# Fitting a nanobody to an ABM domain

Let's begin with a methionine. It sits in a loop of our target, an ABM domain-containing protein from unclassified Chloroflexota, and our starting nanobody gathers several side chains around it.

Here is the target: MGENNMVVVQNRITAPASMAERIEHGFGQHSNLNEQPGFVSFKLLKATQAPGVAEDEVLYIASTEWESMEAYEAWRSGDAFARAHSGGQGPMRATLEIFEVKVTR

And here is the starting binder: QVQLQESGGGLVQAGGSLRLSCAASGSTVSGSMMTWYRQAPGKQREWVATMFFFGFTVYASSVEGRFTLSRDNAKNTVYLQMNSLKPEDTAVYYCNLGNSSGSYWGQGTQVTVSS

Computed backbone of the complex, before any changes:
Amino acid sequence: MGENNMVVVQNRITAPASMAERIEHGFGQHSNLNEQPGFVSFKLLKATQAPGVAEDEVLYIASTEWESMEAYEAWRSGDAFARAHSGGQGPMRATLEIFEVKVTR
Amino acid sequence: QVQLQESGGGLVQAGGSLRLSCAASGSTVSGSMMTWYRQAPGKQREWVATMFFFGFTVYASSVEGRFTLSRDNAKNTVYLQMNSLKPEDTAVYYCNLGNSSGSYWGQGTQVTVSS
């Protein structure tokens, strides 16, 4: 049957546990992202169990869903294929991962 | 090669405003974690604000409500709008770009707030 064109773009954020409240507050602020063509949803996820995360750190995933790669690219200004990751410095580290949605039930 | 150029610093009276700019080349601000730090003489470098990939922003408590991060993807530039400035905001302000290749710093721009 027809292939699902949806993509999920995730920003994986590792930070000191002391920053948890500020991160959640910042991601809870109003955003123009909901107004972008082809944007589907946003969730901020906090890991409750995650291997490789230090005891004094927290892990968040800022997860977006888009109707298509083209919609995501239009929002991001066209550089998606060259940059799947971004590193953080100081106490916060972040990487970016992009996924095609292959199955939905 | 990633390069960052800060600008917009200067001398301003307390209660005033400044807008700092950080223009990037060699990497895109939209694909990066963009952070402002500041350092006053004799003090440790202090985190000010971070813009995450999706444009969400997180601020240090000392500046929340007064400072606003924004970006212009077409100009590959991030901005720090600083309102209601106080003498304790006096510092050299540094822009940092974090991507999968590493972390990159500008040379800084001086902000001086007089009473």
């Amino acid at each position: 049957m027809g292939e699902n064109n949806m993509v999920v773009v995730q920003n994986r954020i590792t930070a000191p546990a002391s920053m948890a409240e500020r991160i959640e507050h910042g991601f809870g602020q109003h955003s123009n992202l909901n107004e972008q063509p082809g944007f589907v949803s946003f969730k901020l996820l906090k890991a409750t169990q995650a291997p490789g995360v230090a005891e004094d750190e927290v892990l968040y995933i800022a997860s977006t869903e888009w109707e298509s790669m083209e919609a995501y690219e239009a929002w991001r200004s066209g550089d998606a294929f060259a940059r799947a990751h971004s590193g953080g410095q100081g106490p916060m580290r972040a990487t970016l991962e992009i996924f095609e949605v292959k199955v939905t039930r | 090669q990633v390069q960052l150029q800060e600008s917009g610093g200067g001398l301003v009276q307390a209660g005033g405003s400044l807008r700092l700019s950080c223009a990037a080349s060699g990497s895109t601000v939209s694909g990066s974690m963009m952070t402002w730090y500041r350092q006053a003489p004799g003090k440790q470098r202090e985190w000010v604000a971070t813009m995450f990939f999706f444009g969400f922003t997180v601020y240090a408590s000392s500046v929340e409500g007064r400072f606003t991060l924004s970006r212009d993807n077409a100009k590959n530039t991030v901005y720090l709008q600083m309102n209601s400035l106080k003498p304790e905001d006096t510092a050299v302000y540094y822009c940092n770009l974090g991507n999968s290749s590493g972390s990159y710093w500008g040379q800084g721009t001086q902000v001086t707030v007089s009473s």

Nobody has measured binding here; every structure and outcome is a computed prediction. Numbering runs sequentially along each chain, without an antibody scheme.

That methionine is target Met92, and around it lie binder Met33, Trp47, Thr50 and Phe52. The binder's CDR2 loop also presents Phe53, Phe54 and Phe56 to the target's strands and helices. Each mutant builds on the best design so far.

## Phenylalanine 52 to isoleucine, asparagine 96 to serine

These two swaps modify the binder, and its predicted affinity falls sharply. Phe52 had rested against target Ile13, Phe27 and Met92, while Asn96 in CDR3 grazed target Gln89. The mutant cannot be placed reliably, so we have no new contacts to read.

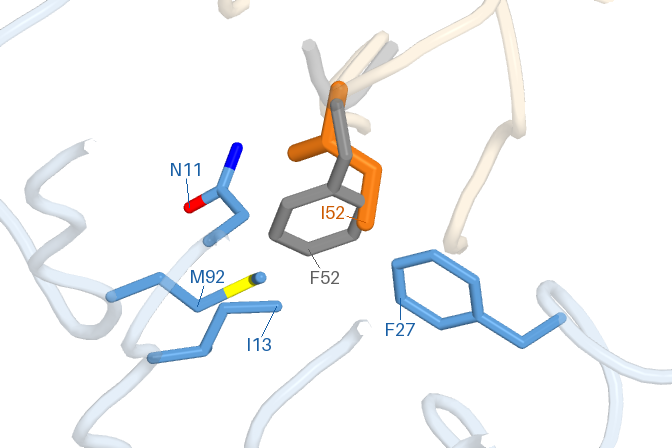
Phenylalanine 52 (gray) to isoleucine (orange), with target Ile13, Phe27 and Met92 in blue. Throughout, dashed lines are the polar contacts of just the one model drawn; some don't hold up in repeat predictions, and the text doesn't count them.

## Phenylalanine 53 to threonine, tyrosine 59 to aspartate

With Thr53 and Asp59 in CDR2, the prediction is a better binder. Position 53 gives up target Leu96 and only brushes Asn11. But where tyrosine skimmed target Arg22, aspartate makes a salt bridge and a backbone hydrogen bond. The charge pairing may outweigh the lost packing. We keep both swaps.

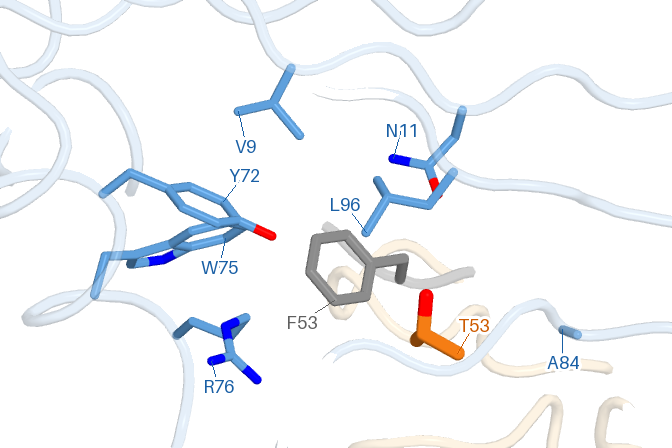
Phenylalanine 53 to threonine, near target Asn11 and Leu96.

## Threonine 28 to aspartate, serine 30 to glycine

Here's what these CDR1 swaps do: they lower predicted affinity. Position 28 gains a contact with target Phe81, but glycine, lacking serine's hydroxyl, trades a hydrogen bond to target Asp79 for a faint touch on Ala82.

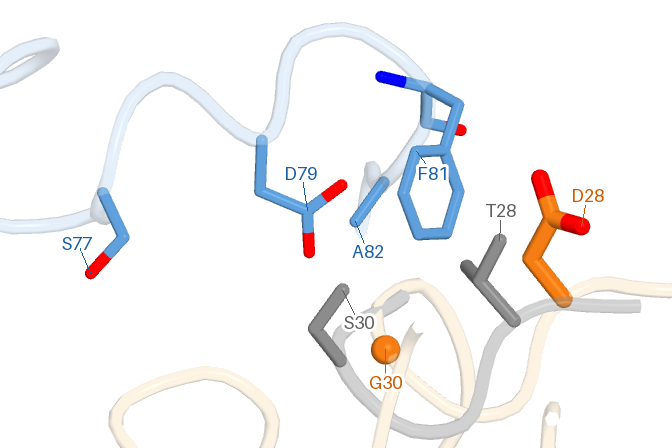
Threonine 28 to aspartate and serine 30 to glycine, near target Asp79 and Phe81.

## Phenylalanine 54 to asparagine, phenylalanine 56 to leucine, serine 103 to leucine

The computed binding call is a large loss, with no dependable placement. Both rings had leaned on target Phe27, while Ser103 in CDR3 hardly reached the target. Stripping that hydrophobic cover is a plausible cause.

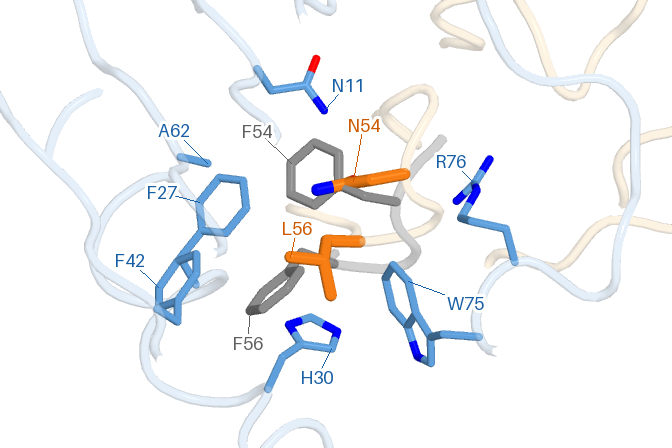
Phenylalanine 54 to asparagine and phenylalanine 56 to leucine, near target Phe27, Phe42 and Trp75.

## Glycine 31 to threonine, aspartate 59 to glutamate

The binder takes on Thr31 and Glu59, and its expected affinity drops steeply. Gly31 had just reached target Ala82, and Asp59 had paired with target Arg22. Glutamate keeps the charge, so its length, or bulk at 31, may matter; the complex is too uncertain to tell.

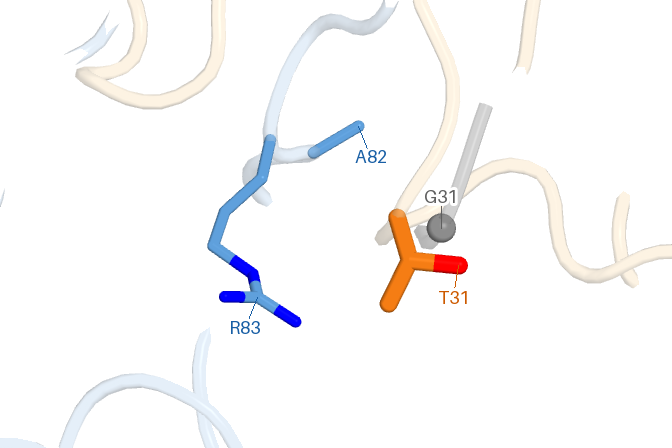
Glycine 31 to threonine, near target Ala82 and Arg83.

## Phenylalanine 56 to tryptophan, aspartate 59 to arginine, glycine 98 to lysine

These three larger residues are expected to make a far poorer binder, and no convincing arrangement emerges. Arginine could repel target Arg22, and tryptophan could crowd target Phe27, Leu33 and Phe42. Binder Gly98 had no steady partner to lose.

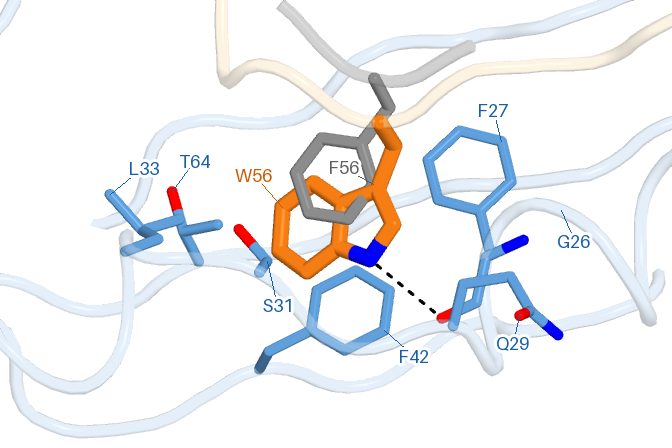
Phenylalanine 56 to tryptophan, near target Phe27, Leu33 and Phe42.

## Glycine 31 to leucine, phenylalanine 54 to leucine

What do two leucines do? They lower modelled affinity. Leu31 settles against target Ala82. Leu54 keeps target Asn11 and Trp75 and adds strand contacts, but leaves Phe27 and Ala62. Binder Arg71 also nears target Arg76, a possible repulsion.

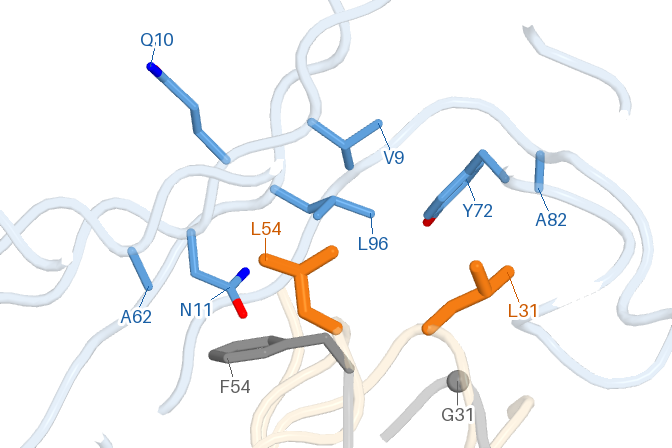
Glycine 31 to leucine and phenylalanine 54 to leucine, near target Asn11, Ala82 and Leu96.

## Serine 30 to glutamate, phenylalanine 56 to tryptophan, aspartate 59 to leucine

The prediction for this trio is a loss. Glu30 puts a negative charge beside target Asp79, where serine had hydrogen-bonded, and Leu59 forfeits the salt bridge to target Arg22. Trp56 exchanges target Leu33 for Ser31. Poorer charge matching seems a reasonable explanation.

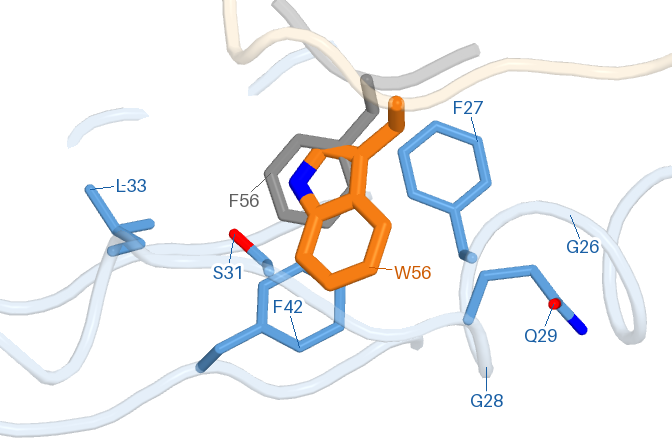
Phenylalanine 56 to tryptophan, near target Phe27, Ser31 and Phe42.

## Glycine 31 to leucine, serine 100 to threonine

Leu31 and Thr100 go into the binder, and its computed affinity falls. Position 31 moves from target Ala82 to Phe81, and position 100 loses its light touch on target His85. The whole binder shifts, so no single contact explains the result.

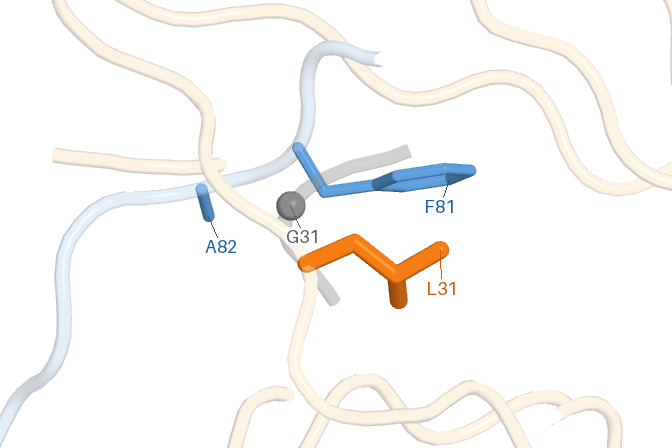
Glycine 31 to leucine, near target Phe81 and Ala82.

## Phenylalanine 52 to methionine, asparagine 96 to aspartate

This mutant is predicted to be a poorer binder than the best design so far. Asp96 gains a hydrogen bond to the backbone of target Gln89, but Met52 misses target Ala94, and binder Met33 leaves target Met92. A flexible chain may fill this hollow less well than a ring.

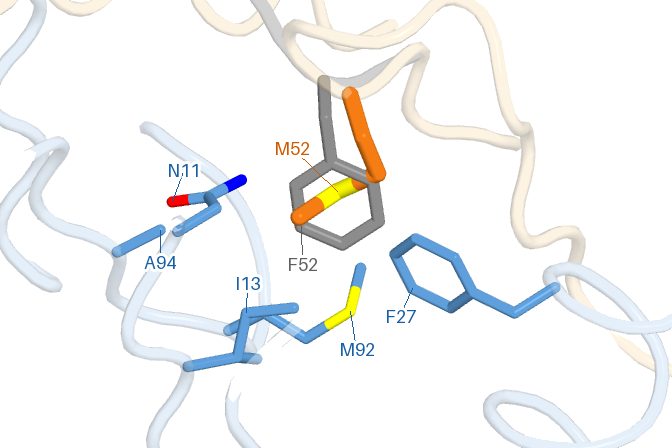
Phenylalanine 52 to methionine, near target Ile13, Phe27, Met92 and Ala94.

## Phenylalanine 52 to methionine, aspartate 59 to tyrosine

Here's what Met52 does alongside Tyr59: the pair greatly lowers predicted affinity. We get no trustworthy structure, but losing both the ring beside target Phe27 and the charge facing target Arg22 may compound the damage.

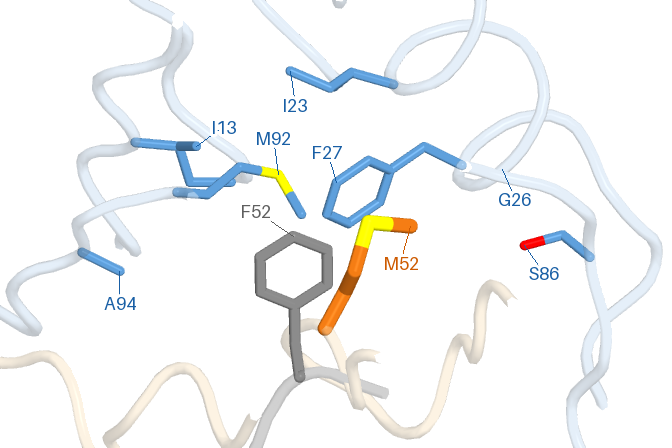
Phenylalanine 52 to methionine, near target Ile23, Phe27 and Met92.

## Phenylalanine 52 to aspartate, serine 103 to isoleucine

The modelled call for these swaps is a loss. The binder shifts, Ile103 meets target His85, and Asp52 retains only Phe27 among the ring's target partners. A charge probably sits badly in so oily a patch.

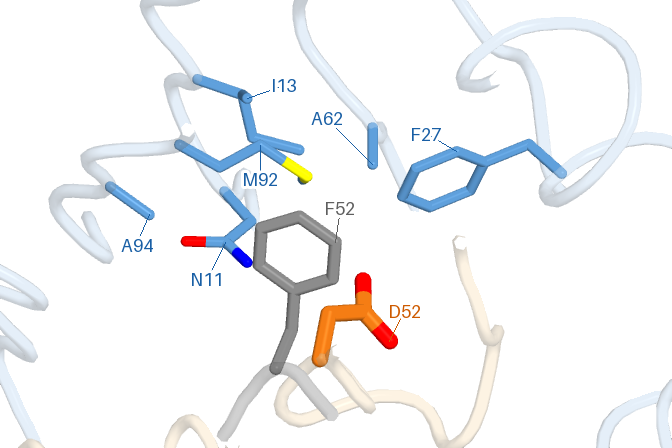
Phenylalanine 52 to aspartate, near target Ile13, Phe27 and Met92.

## Threonine 53 to proline, phenylalanine 54 to leucine

Two neighbours change in CDR2, and expected affinity declines. Pro53 gains target Leu96 and a backbone hydrogen bond to Arg76. Leu54 again picks up strand contacts while leaving target Phe27 and Ala62, perhaps an unfavorable trade.

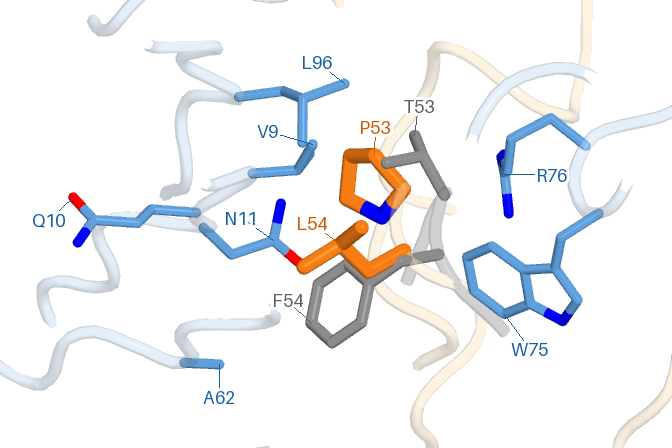
Threonine 53 to proline and phenylalanine 54 to leucine, near target Asn11, Arg76 and Leu96.

## Threonine 53 to phenylalanine, phenylalanine 54 to histidine

With Phe53 and His54, the binder is predicted to be stronger. Where threonine only brushed target Asn11, Phe53 makes a backbone hydrogen bond to it and spreads across target His85, Ser86 and Ala94 through Leu96. His54 leaves target Phe27, stays on Trp75 and hydrogen-bonds to Tyr72, which phenylalanine's ring cannot do. The swaps may cooperate, and both go forward.

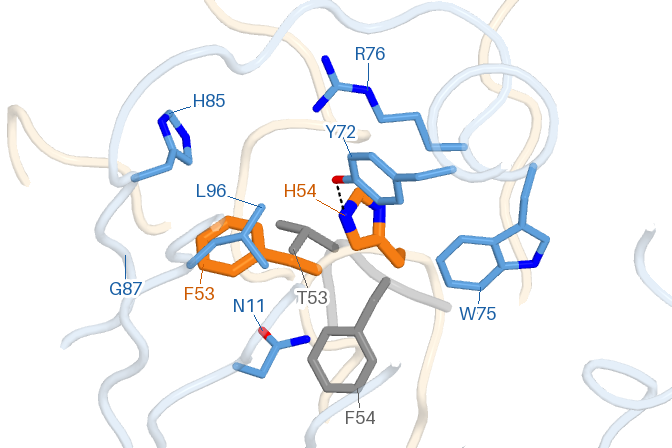
Threonine 53 to phenylalanine and phenylalanine 54 to histidine, near target Asn11, Tyr72 and His85.

## Valine 58 to isoleucine, glycine 98 to alanine, serine 103 to glutamate

Here's what this trio does: it raises predicted affinity. Ile58 stays on the target helix, giving up Arg22 but reaching Met92. Ala98 rests on target Ser86, and Glu103 turns a glancing contact with target Gln89 into a hydrogen bond to its backbone. Binder Asn99 and Ser100 add backbone bonds to the same loop, suggesting a better seated CDR3. We keep all three.

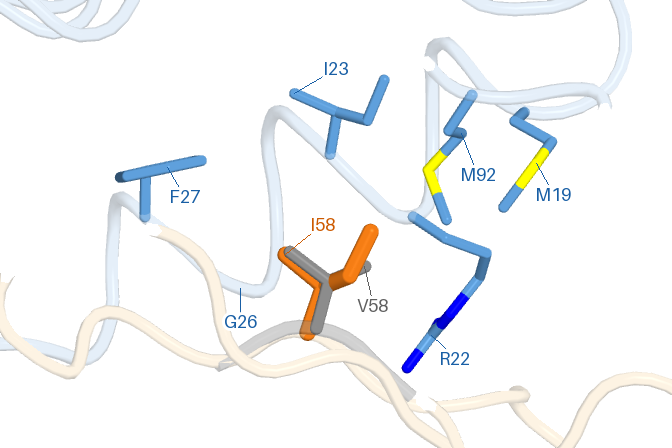
Valine 58 to isoleucine, near target Ile23, Phe27 and Met92.

## Phenylalanine 53 to proline, glutamate 103 to aspartate

The computed call here is a heavy loss. Asp103 bonds more extensively to the target loop, but Pro53 keeps only target Leu96, and binder His54 loses its hydrogen bond to target Tyr72. The missing ring probably outweighs the new bonds.

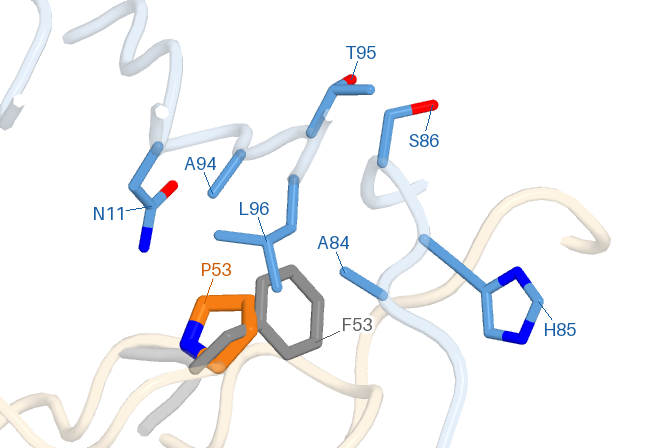
Phenylalanine 53 to proline, near target Asn11, His85 and Leu96.

## Serine 30 to glutamate, methionine 33 to phenylalanine, phenylalanine 52 to asparagine

These swaps alter CDR1 and CDR2, and modelled affinity plunges, leaving the binder's position unresolved. Ser30 had touched target Asp79, which glutamate might repel. Met33 and Phe52 had both flanked target Met92, where the replacements may fit poorly.

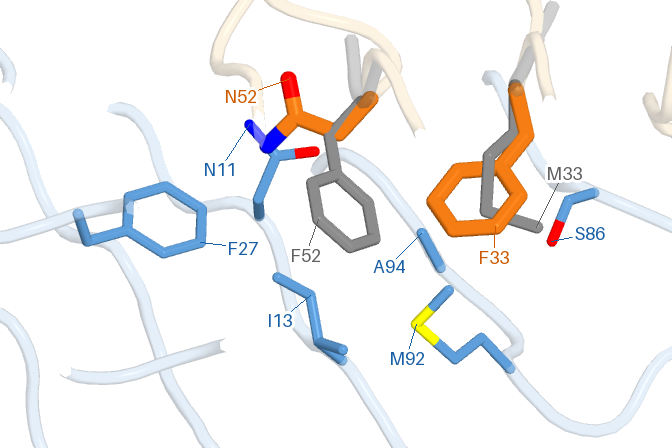
Methionine 33 to phenylalanine and phenylalanine 52 to asparagine, laid onto the earlier design's pose near target Phe27 and Met92.

## What this target asks of a binder

The best design overall comes from the mutant that adds Ile58, Ala98 and Glu103. It also carries His54 and Asp59, with the original Phe53 restored. It is predicted to bind far better than the start, through a confidently modelled interface.

Here is its sequence: QVQLQESGGGLVQAGGSLRLSCAASGSTVSGSMMTWYRQAPGKQREWVATMFFHGFTIDASSVEGRFTLSRDNAKNTVYLQMNSLKPEDTAVYYCNLANSSGEYWGQGTQVTVSS

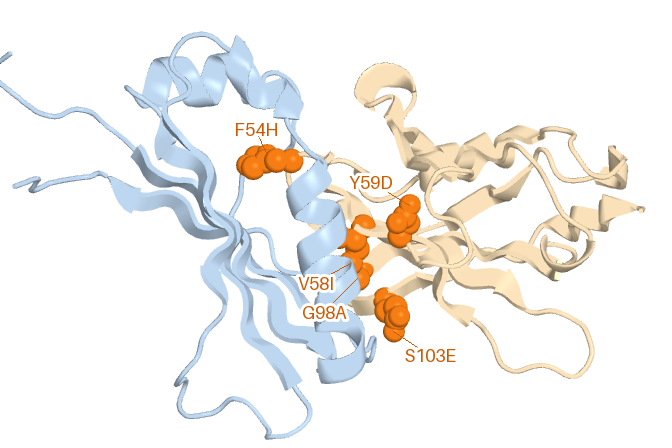
The final complex, with the target pale blue, the binder pale orange and side chains that differ from the start as orange spheres.

So what do the predictions favor? Swaps always arrive in groups here, so each preference is an inference. CDR2 carries the core: binder Phe52, Phe56 and Ile58 cover target Phe27, while binder Met33, Trp47 and Thr50 help enclose target Met92. Beside them, the favored pairing is a broad ring at binder position 53 and a hydrogen-bonding ring at 54, facing target Tyr72.

Around the rim, the predictions favor binder Asp59 opposite target Arg22, a small neutral Ser30 beside target Asp79, and Ala98 with Glu103 along the target loop from His85 to Gln89.

They disfavor designs that replace binder Phe52, Phe56 or Asp59, enlarge Gly31, or put proline at 53, leucine at 54 or glutamate at 30. Extra contacts at the edge do not appear to make up for a weakened aromatic core.